# A minibinder for an MPN domain-containing protein from Bacillota

Target sequence: MPEDAVKFFSYLALLDQEHFDTVFLNTKNEVLGKKNIFKGSLDACVAHPREIFKEAFRMSAASIICAHNHPSGDPHPSKEDIIVGKRLHEVGRLMGVELLDFIVIGHNGRYFSFKEKEIFERRM

Starting binder sequence: DPEVERRTEENLAEMKELLKESDKLSIDDRVYLATLYIDVASGIRTDPDEVRREIRKIKRKLKEAQ

A model of the two together, with the target as the first chain:
């Protein structure tokens, strides 16, 4: 459920730098682990499917959820955010580790869920 | 550029075949191959010579895994 994921990642709203974090889930949607993948501006060319999915396989994760924050407080995704989220979703489909959601965390409880906004169904 | 497009399609077709055998690759290489395929198919990577070099590396690793 998007609300549960947003609550889990709410700590990102407190950070003054961009962080990109991934949580790894088993088939019962229980958390196996969490990893900070990157700090700083997200770059589509260096988005890290290799690091994310390598760790997912190590943990035998069935699915993942990714989140990052915008220090500005505005959770509206950039073009780079859209590219990275769709890329991870498609790679996850090929690897058999579903990306359940990609969430941008803003201030004051605001967020943007790619699943809620059906970003994954739009063509790249 | 029609030549770039043709070579890109050749690369995509070859990667699609390699993905069928990718269970013989390490996890790291399997993720890399899948990522490369998605990046080329979506237009994120456009240099067909660079892609071809990466495909050759994957093929070499598949041969070594046998």
């Amino acid at each position: 459920m998007p609300e549960d994921a947003v609550k889990f990642f709410s700590y990102l709203a407190l950070l003054d730098q961009e962080h990109f974090d991934t949580v790894f889930l088993n088939t019962k949607n229980e958390v196996l682990g969490k990893k900070n993948i990157f700090k700083g501006s997200l770059d589509a060319c260096v988005a890290h499917p290799r690091e994310i999915f390598k760790e997912a396989f190590r943990m035998s994760a069935a699915s993942i959820i990714c989140a990052h924050n915008h220090p500005s407080g505005d959770p509206h995704p950039s073009k780079e955010d859209i590219i990275v989220g769709k890329r991870l979703h498609e790679v996850g489909r090929l690897m058999g580790v579903e990306l359940l959601d990609f969430i941008v965390i803003g201030h004051n409880g605001r967020y943007f869920s790619f699943k809620e906004k059906e970003i994954f169904e739009r063509r790249m | 550029d029609p030549e770039v497009e043709r070579r890109t399609e050749e690369n995509l077709a070859e990667m699609k075949e390699l993905l069928k055998e990718s269970d013989k690759l390490s996890i790291d290489d399997r993720v890399y191959l899948a990522t490369l395929y998605i990046d080329v198919a979506s237009g994120i990577r456009t240099d067909p010579d660079e892609v071809r070099r990466e495909i050759r590396k994957i093929k070499r690793k598949l041969k070594e895994a046998q």

All structures here are computed, so every effect on binding is a prediction, not a measurement.

## The binder's second helix

Q: The first parent is the starting binder, which the model cannot place reliably, so its Arg30 in helix 2 has no known partner. If I introduce R30L, does predicted binding go down?

A: Yes, it drops. Leucine trades a positive charge for a hydrophobic side chain, but the binder still finds no dependable position.

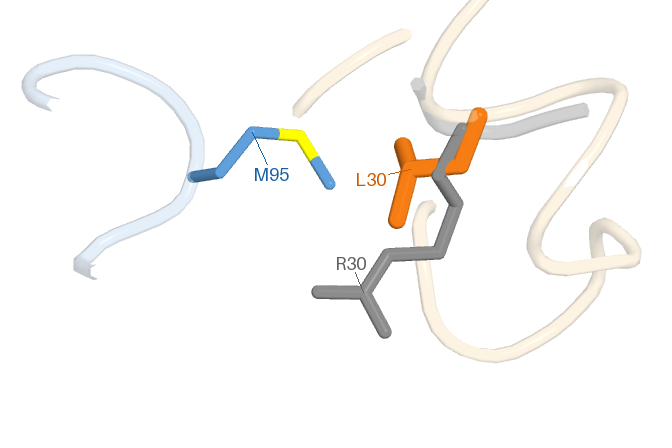
R30L near target Met95, with the old side chain gray, the new one orange and target residues blue. Only one of the repeated predictions is pictured each time, with dashes for its possible hydrogen bonds; the text follows the consensus of the predictions, so the two can differ.

Q: Binder Val31 and Thr35, a helical turn apart, also lack known partners. Assuming the V31W, T35Y variant were built, would it beat the parent at binding?

A: Probably not; it is predicted to fall short. Two large aromatic rings offer more surface to bury, yet the placement remains uncertain.

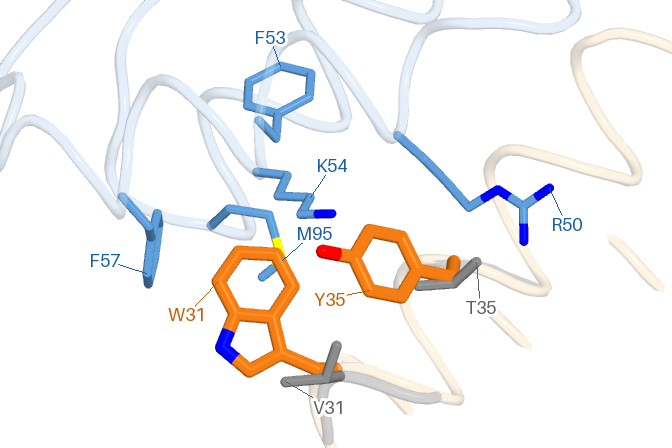
V31W and T35Y by target Arg50, Phe53 and Phe57, with the old binder laid onto the new pose.

Q: Do D28T and A34L, at helix 2 positions without established contacts, give better affinity than the parent has?

A: No, predicted affinity is poorer. Removing an acid and enlarging the alanine leaves the binding mode unresolved.

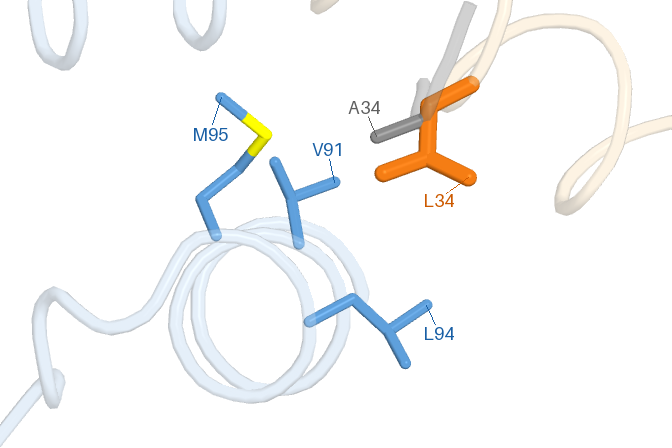
A34L beside target Val91, Leu94 and Met95.

Q: With the partners of binder Asp28 and Thr35 unknown, do D28K and T35D reduce binding?

A: Yes, they reduce it in the model. One charge is reversed and another added, with no trustworthy interface to explain the loss.

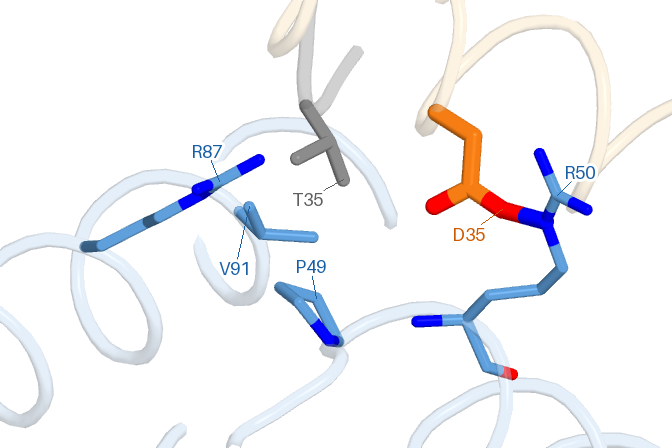
T35D near target Pro49, Arg50, Arg87 and Val91.

Q: Are R30V and T35Y, again replacing residues with no assigned contacts, expected to increase affinity?

A: No; a decrease is expected, and the binder remains unplaced. Both variants with Tyr35 fare worse, though each carries a second mutation.

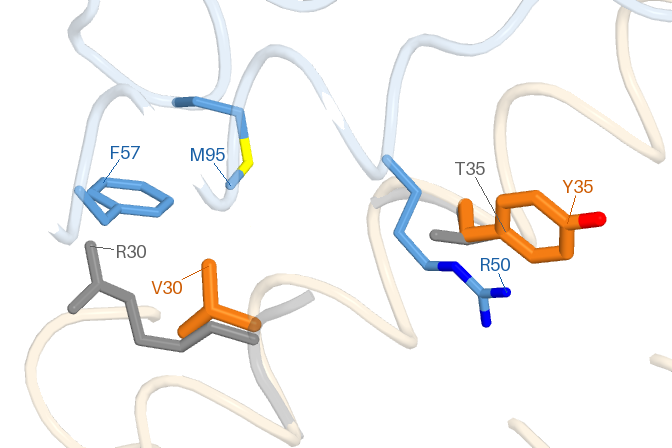
T35Y and R30V by target Arg50, Phe57 and Met95, with the old binder laid onto the new pose.

Q: Neither Arg30 nor Tyr37 of the binder has a settled partner. If the R30I, Y37I variant were made, would it lose grip on the target?

A: Yes, its modelled grip loosens. The isoleucines remove hydrogen-bonding groups without producing a credible docking.

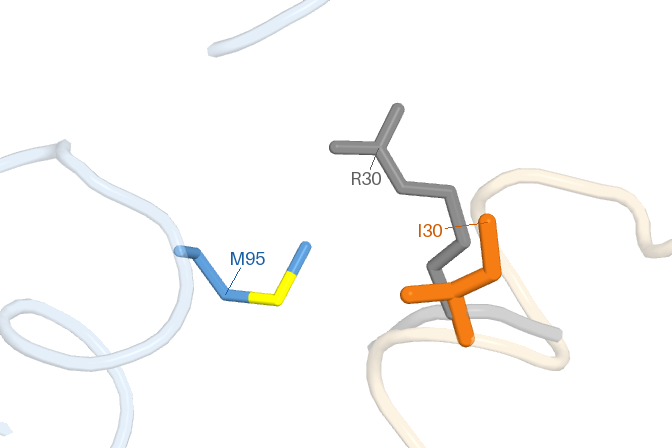
R30I near target Met95.

Q: So if I introduce R30Y and D39E, at helix 2 sites whose contacts are unknown, does binding go down?

A: Yes, it is predicted to drop, again without a clear pose. So far, neither aliphatic nor aromatic replacements for Arg30 rescue the starting binder, which stays the parent.

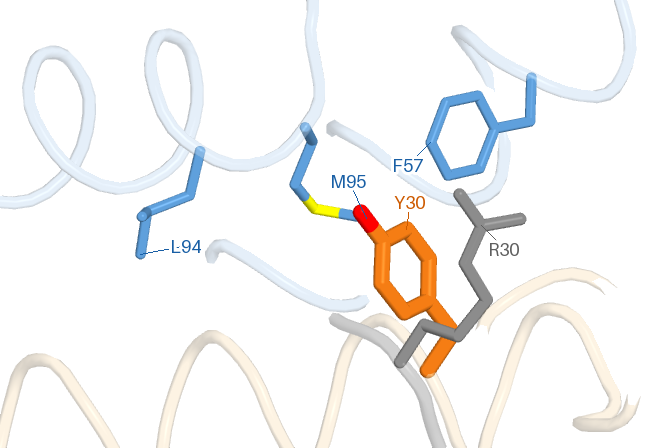
R30Y near target Phe57, Leu94 and Met95.

Q: Binder Ile27 and Val31 sit early in helix 2, without defined contacts. Assuming the I27D, V31A variant were built, would it beat the parent at binding?

A: Most likely, yes, by a large predicted margin, and it becomes the parent. The binder now docks convincingly. Asp27 lies against target Lys54 and Phe57, while Ala31 nestles among target Arg50, Phe53, Lys54 and Phe57. Alanine's small methyl group may let the two helices approach closely, though this round cannot separate the mutations.

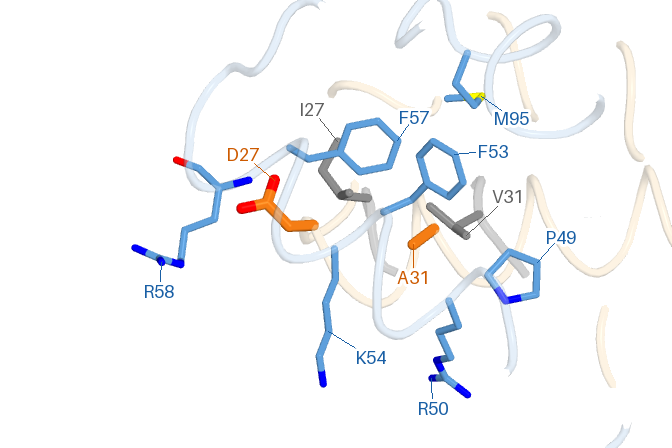
V31A and I27D among target Arg50, Phe53, Lys54 and Phe57.

## Helix 2 and its loop against the target's helices

Q: Binder Ala34 touches target Met95, while Thr35 contacts target Pro49 and hydrogen-bonds to the backbone of Arg50. Do A34Y and T35L improve affinity over the parent?

A: No, computed affinity is far poorer, and the defined pose disappears. Leucine's side chain cannot make that hydrogen bond, and tyrosine may be too bulky for the alanine's space.

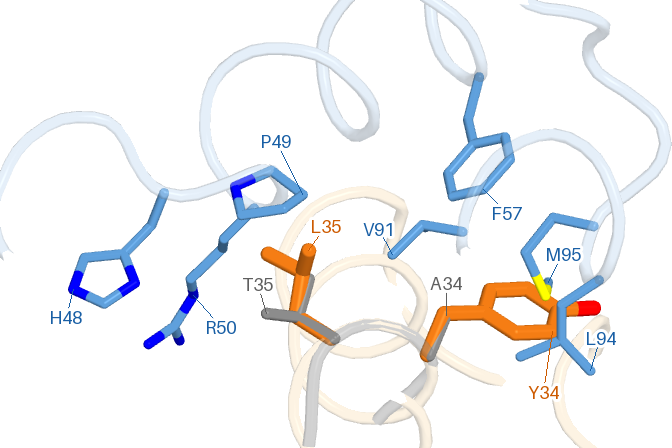
T35L and A34Y by target Pro49, Arg50 and Met95, with the variant laid onto the parent's pose.

Q: Binder Ala34 rests on target Met95, and Ile44, in the following loop, on target Arg87. Do A34L and I44V reduce binding?

A: Yes, predicted binding falls sharply, and the docking becomes unreliable. Crowding at position 34 could explain both this round and the previous one, but shortening Ile44 may also matter.

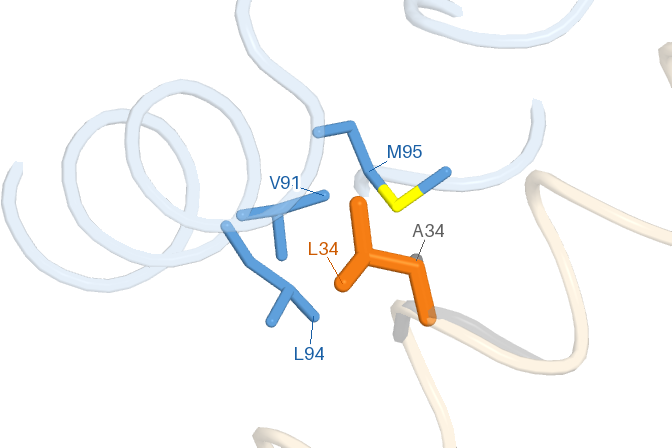
A34L by target Val91, Leu94 and Met95, with the variant laid onto the parent's pose.

Q: Binder Asp28 forms a salt bridge with target Arg50 and touches Lys54; Ala31 meets target Arg50, Phe53, Lys54 and Phe57. Are D28N and A31V expected to increase affinity?

A: No; a large decrease is expected. Neutral Asn28 only grazes Arg50. Val31 reaches target Pro49 and Met95 but loses Lys54. Binder Asp27 also leaves Lys54, binder Leu19 leaves target Leu94, and Ala34 swaps Met95 for Leu94. Branched valine may nudge the helix out of its seat, although the missing salt bridge could contribute.

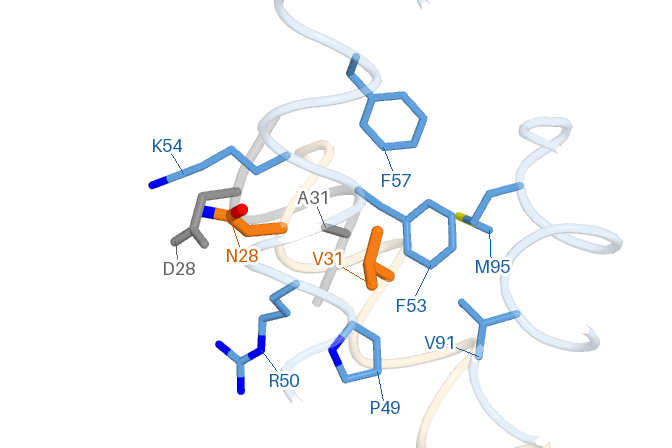
A31V and D28N near target Arg50, Phe53, Lys54 and Phe57.

Q: Binder Asp27 touches target Lys54 and Phe57, while Ala65 in helix 3 has no lasting target contact. If the D27I, A65V variant were made, would it lose grip?

A: No, its predicted grip tightens, making it the new parent. Ile27 keeps both neighbours and adds target Arg58, while Val65 has no steady contact either. Isoleucine plausibly suits the phenyl ring and the carbon stems of these basic residues, though its effect is not isolated.

The pose also shifts. In binder helix 1, Lys16 gains a salt bridge with target Glu90, and Leu19 reaches target Val91 and Met95. Binder Asp28 loses its Arg50 salt bridge and Lys54 contact, and Arg30 leaves Met95. Since the original Ile27 is back, Ala31 looks like the likelier source of the earlier leap.

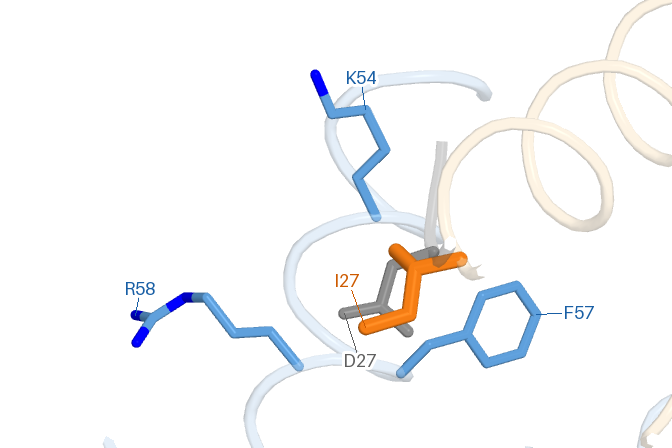
D27I beside target Lys54, Phe57 and Arg58.

Q: Binder Thr35 now lies against target Arg50 and hydrogen-bonds to its backbone. So if I introduce T35E, does binding go down?

A: No, predicted binding goes up, and the mutation is carried forward. Glu35 keeps the contact and the hydrogen bond while adding target Pro49. Its longer reach probably helps, and a carboxylate suits the exposed backbone NH groups at the start of a helix. The earlier Asp35 variant is a poor comparison, since it also changed Asp28 and came from an undocked parent.

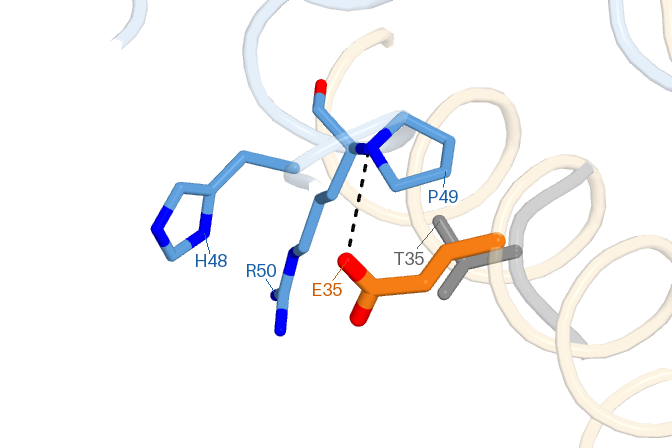
T35E next to target His48, Pro49 and Arg50.

Q: Binder Ala31 sits against target Arg50, Phe53 and Lys54; Ala41 touches target Arg87 and hydrogen-bonds to it through its own backbone. Assuming the A31W, A41N variant were built, would it beat the parent at binding?

A: Probably not; it is predicted to fall far short, with no secure placement. Tryptophan likely overfills the site, consistent with the other variants larger than alanine at 31, but Asn41 may share the blame.

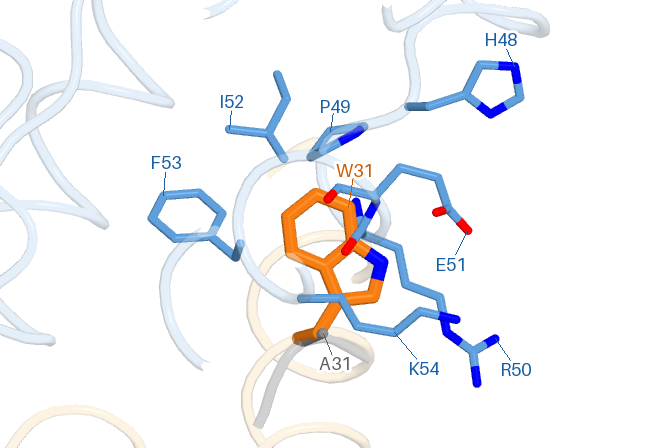
A31W by target Arg50, Phe53 and Lys54, with the variant laid onto the parent's pose.

Q: Binder Ile27 contacts target Lys54, Phe57 and Arg58, and Ile38 fits among target Pro49, Arg87, Leu88 and Val91. Do I27M and I38F give better affinity than the parent has?

A: No, modelled affinity is much poorer. Met27 loses Lys54. Phe38 reaches target Ala44, Ala47 and Val84 but gives up Val91. Binder Tyr37 gains target Leu94 and binder Ile44 gains target Cys45, yet Leu19 loses Val91 and Glu35 loses its hydrogen bond. The ring may lever the helix aside, so that new contacts displace better ones.

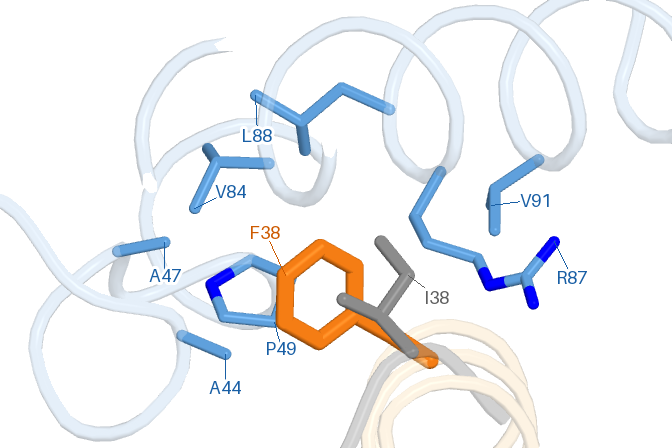
I38F among target Ala44, Ala47, Pro49, Val84, Arg87, Leu88 and Val91.

## The hydrophobic surface facing helices 1 and 2

Q: Leu19 in binder helix 1 covers target Val91, Leu94 and Met95, and binder Ala34 touches target Phe53. Do L19H and A34E reduce binding?

A: Yes, greatly, according to the model, which can no longer place the binder. Both put polar groups against hydrophobic surface, where shedding water is probably costly. Glutamate is also another enlargement at 34.

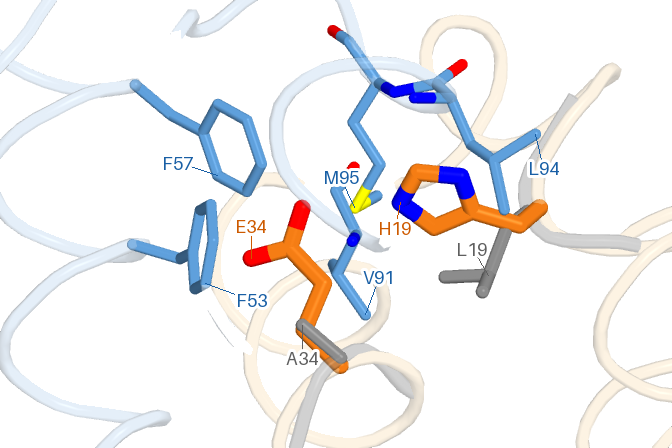
L19H and A34E by target Phe53, Val91, Leu94 and Met95, with the variant laid onto the parent's pose.

Q: Binder Leu19 lies on target Val91, Leu94 and Met95, and binder Arg30 on target Phe57. Are L19F and R30Q expected to increase affinity?

A: No; a steep decrease is expected. Both new residues keep the same partners, and only binder Lys20's contact with Leu94 is lost. The contacts do not explain so large a fall.

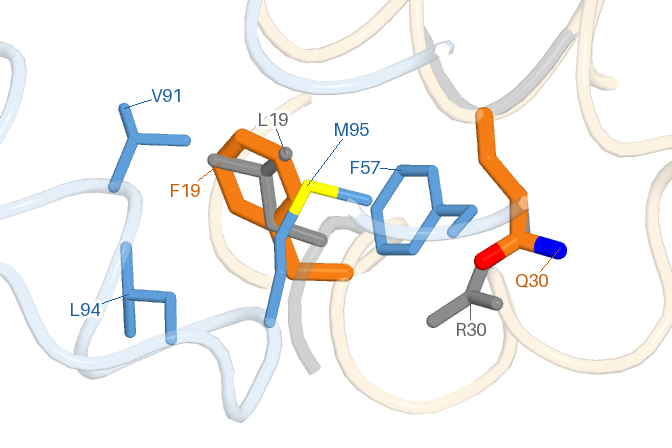
L19F and R30Q near target Phe57, Val91, Leu94 and Met95.

Q: Binder Asp28 only brushes target Arg50 and Lys54, while Ile38 nestles against target Pro49, Arg87, Leu88 and Val91. If the D28P, I38L variant were made, would it lose grip?

A: Yes, its predicted grip loosens greatly, and the pose becomes uncertain. Proline may distort helix 2, or leucine's different branching may fit the pocket poorly.

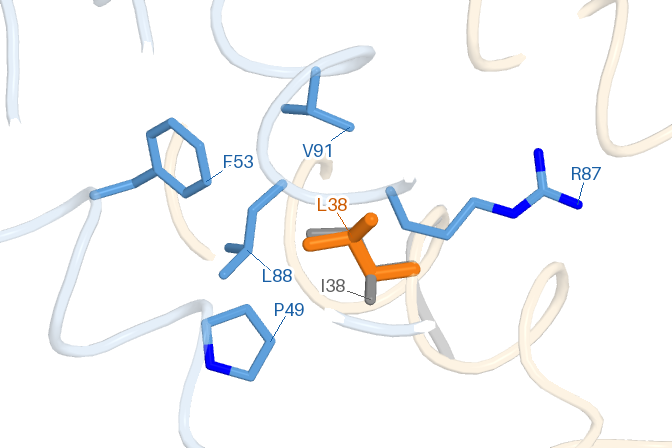
I38L by target Pro49, Arg87, Leu88 and Val91, with the variant laid onto the parent's pose.

## The whole interface

The best design carries V31A, T35E and A65V, and is predicted to bind far better than the start, with a well-defined interface.

Final binder sequence: DPEVERRTEENLAEMKELLKESDKLSIDDRAYLAELYIDVASGIRTDPDEVRREIRKIKRKLKEVQ

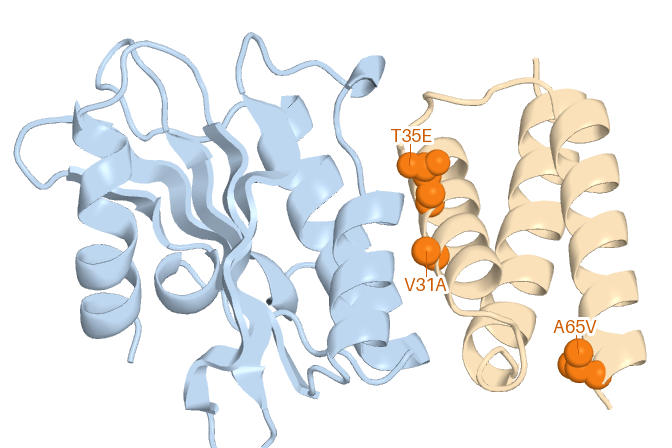
The final complex, with the target pale blue, the binder pale orange and side chains that differ from the start as orange spheres.

The predictions favor a binder whose helix 2 lies close to the target. Small alanines at 31 and 34 face target Phe53, with Ile27 and Arg30 against target Phe57. Glu35 accepts a hydrogen bond from the target's Arg50 backbone, and has the clearest support because it was introduced alone.

Aliphatic side chains suit the hydrophobic sites: binder Ile38 between target Pro49, Leu88 and Val91, and binder Leu19 over target Val91, Leu94 and Met95. At the rim, binder Lys16 and Tyr37 make polar contacts with target Glu90, and the backbone of binder Ala41 bonds to target Arg87.

The predictions disfavor bulk at 31 and 34, polar or aromatic replacements for Leu19, reshaping Ile38, replacing Arg30 and proline at 28. Most of these warnings come from paired mutations, so the blame on any single residue is tentative.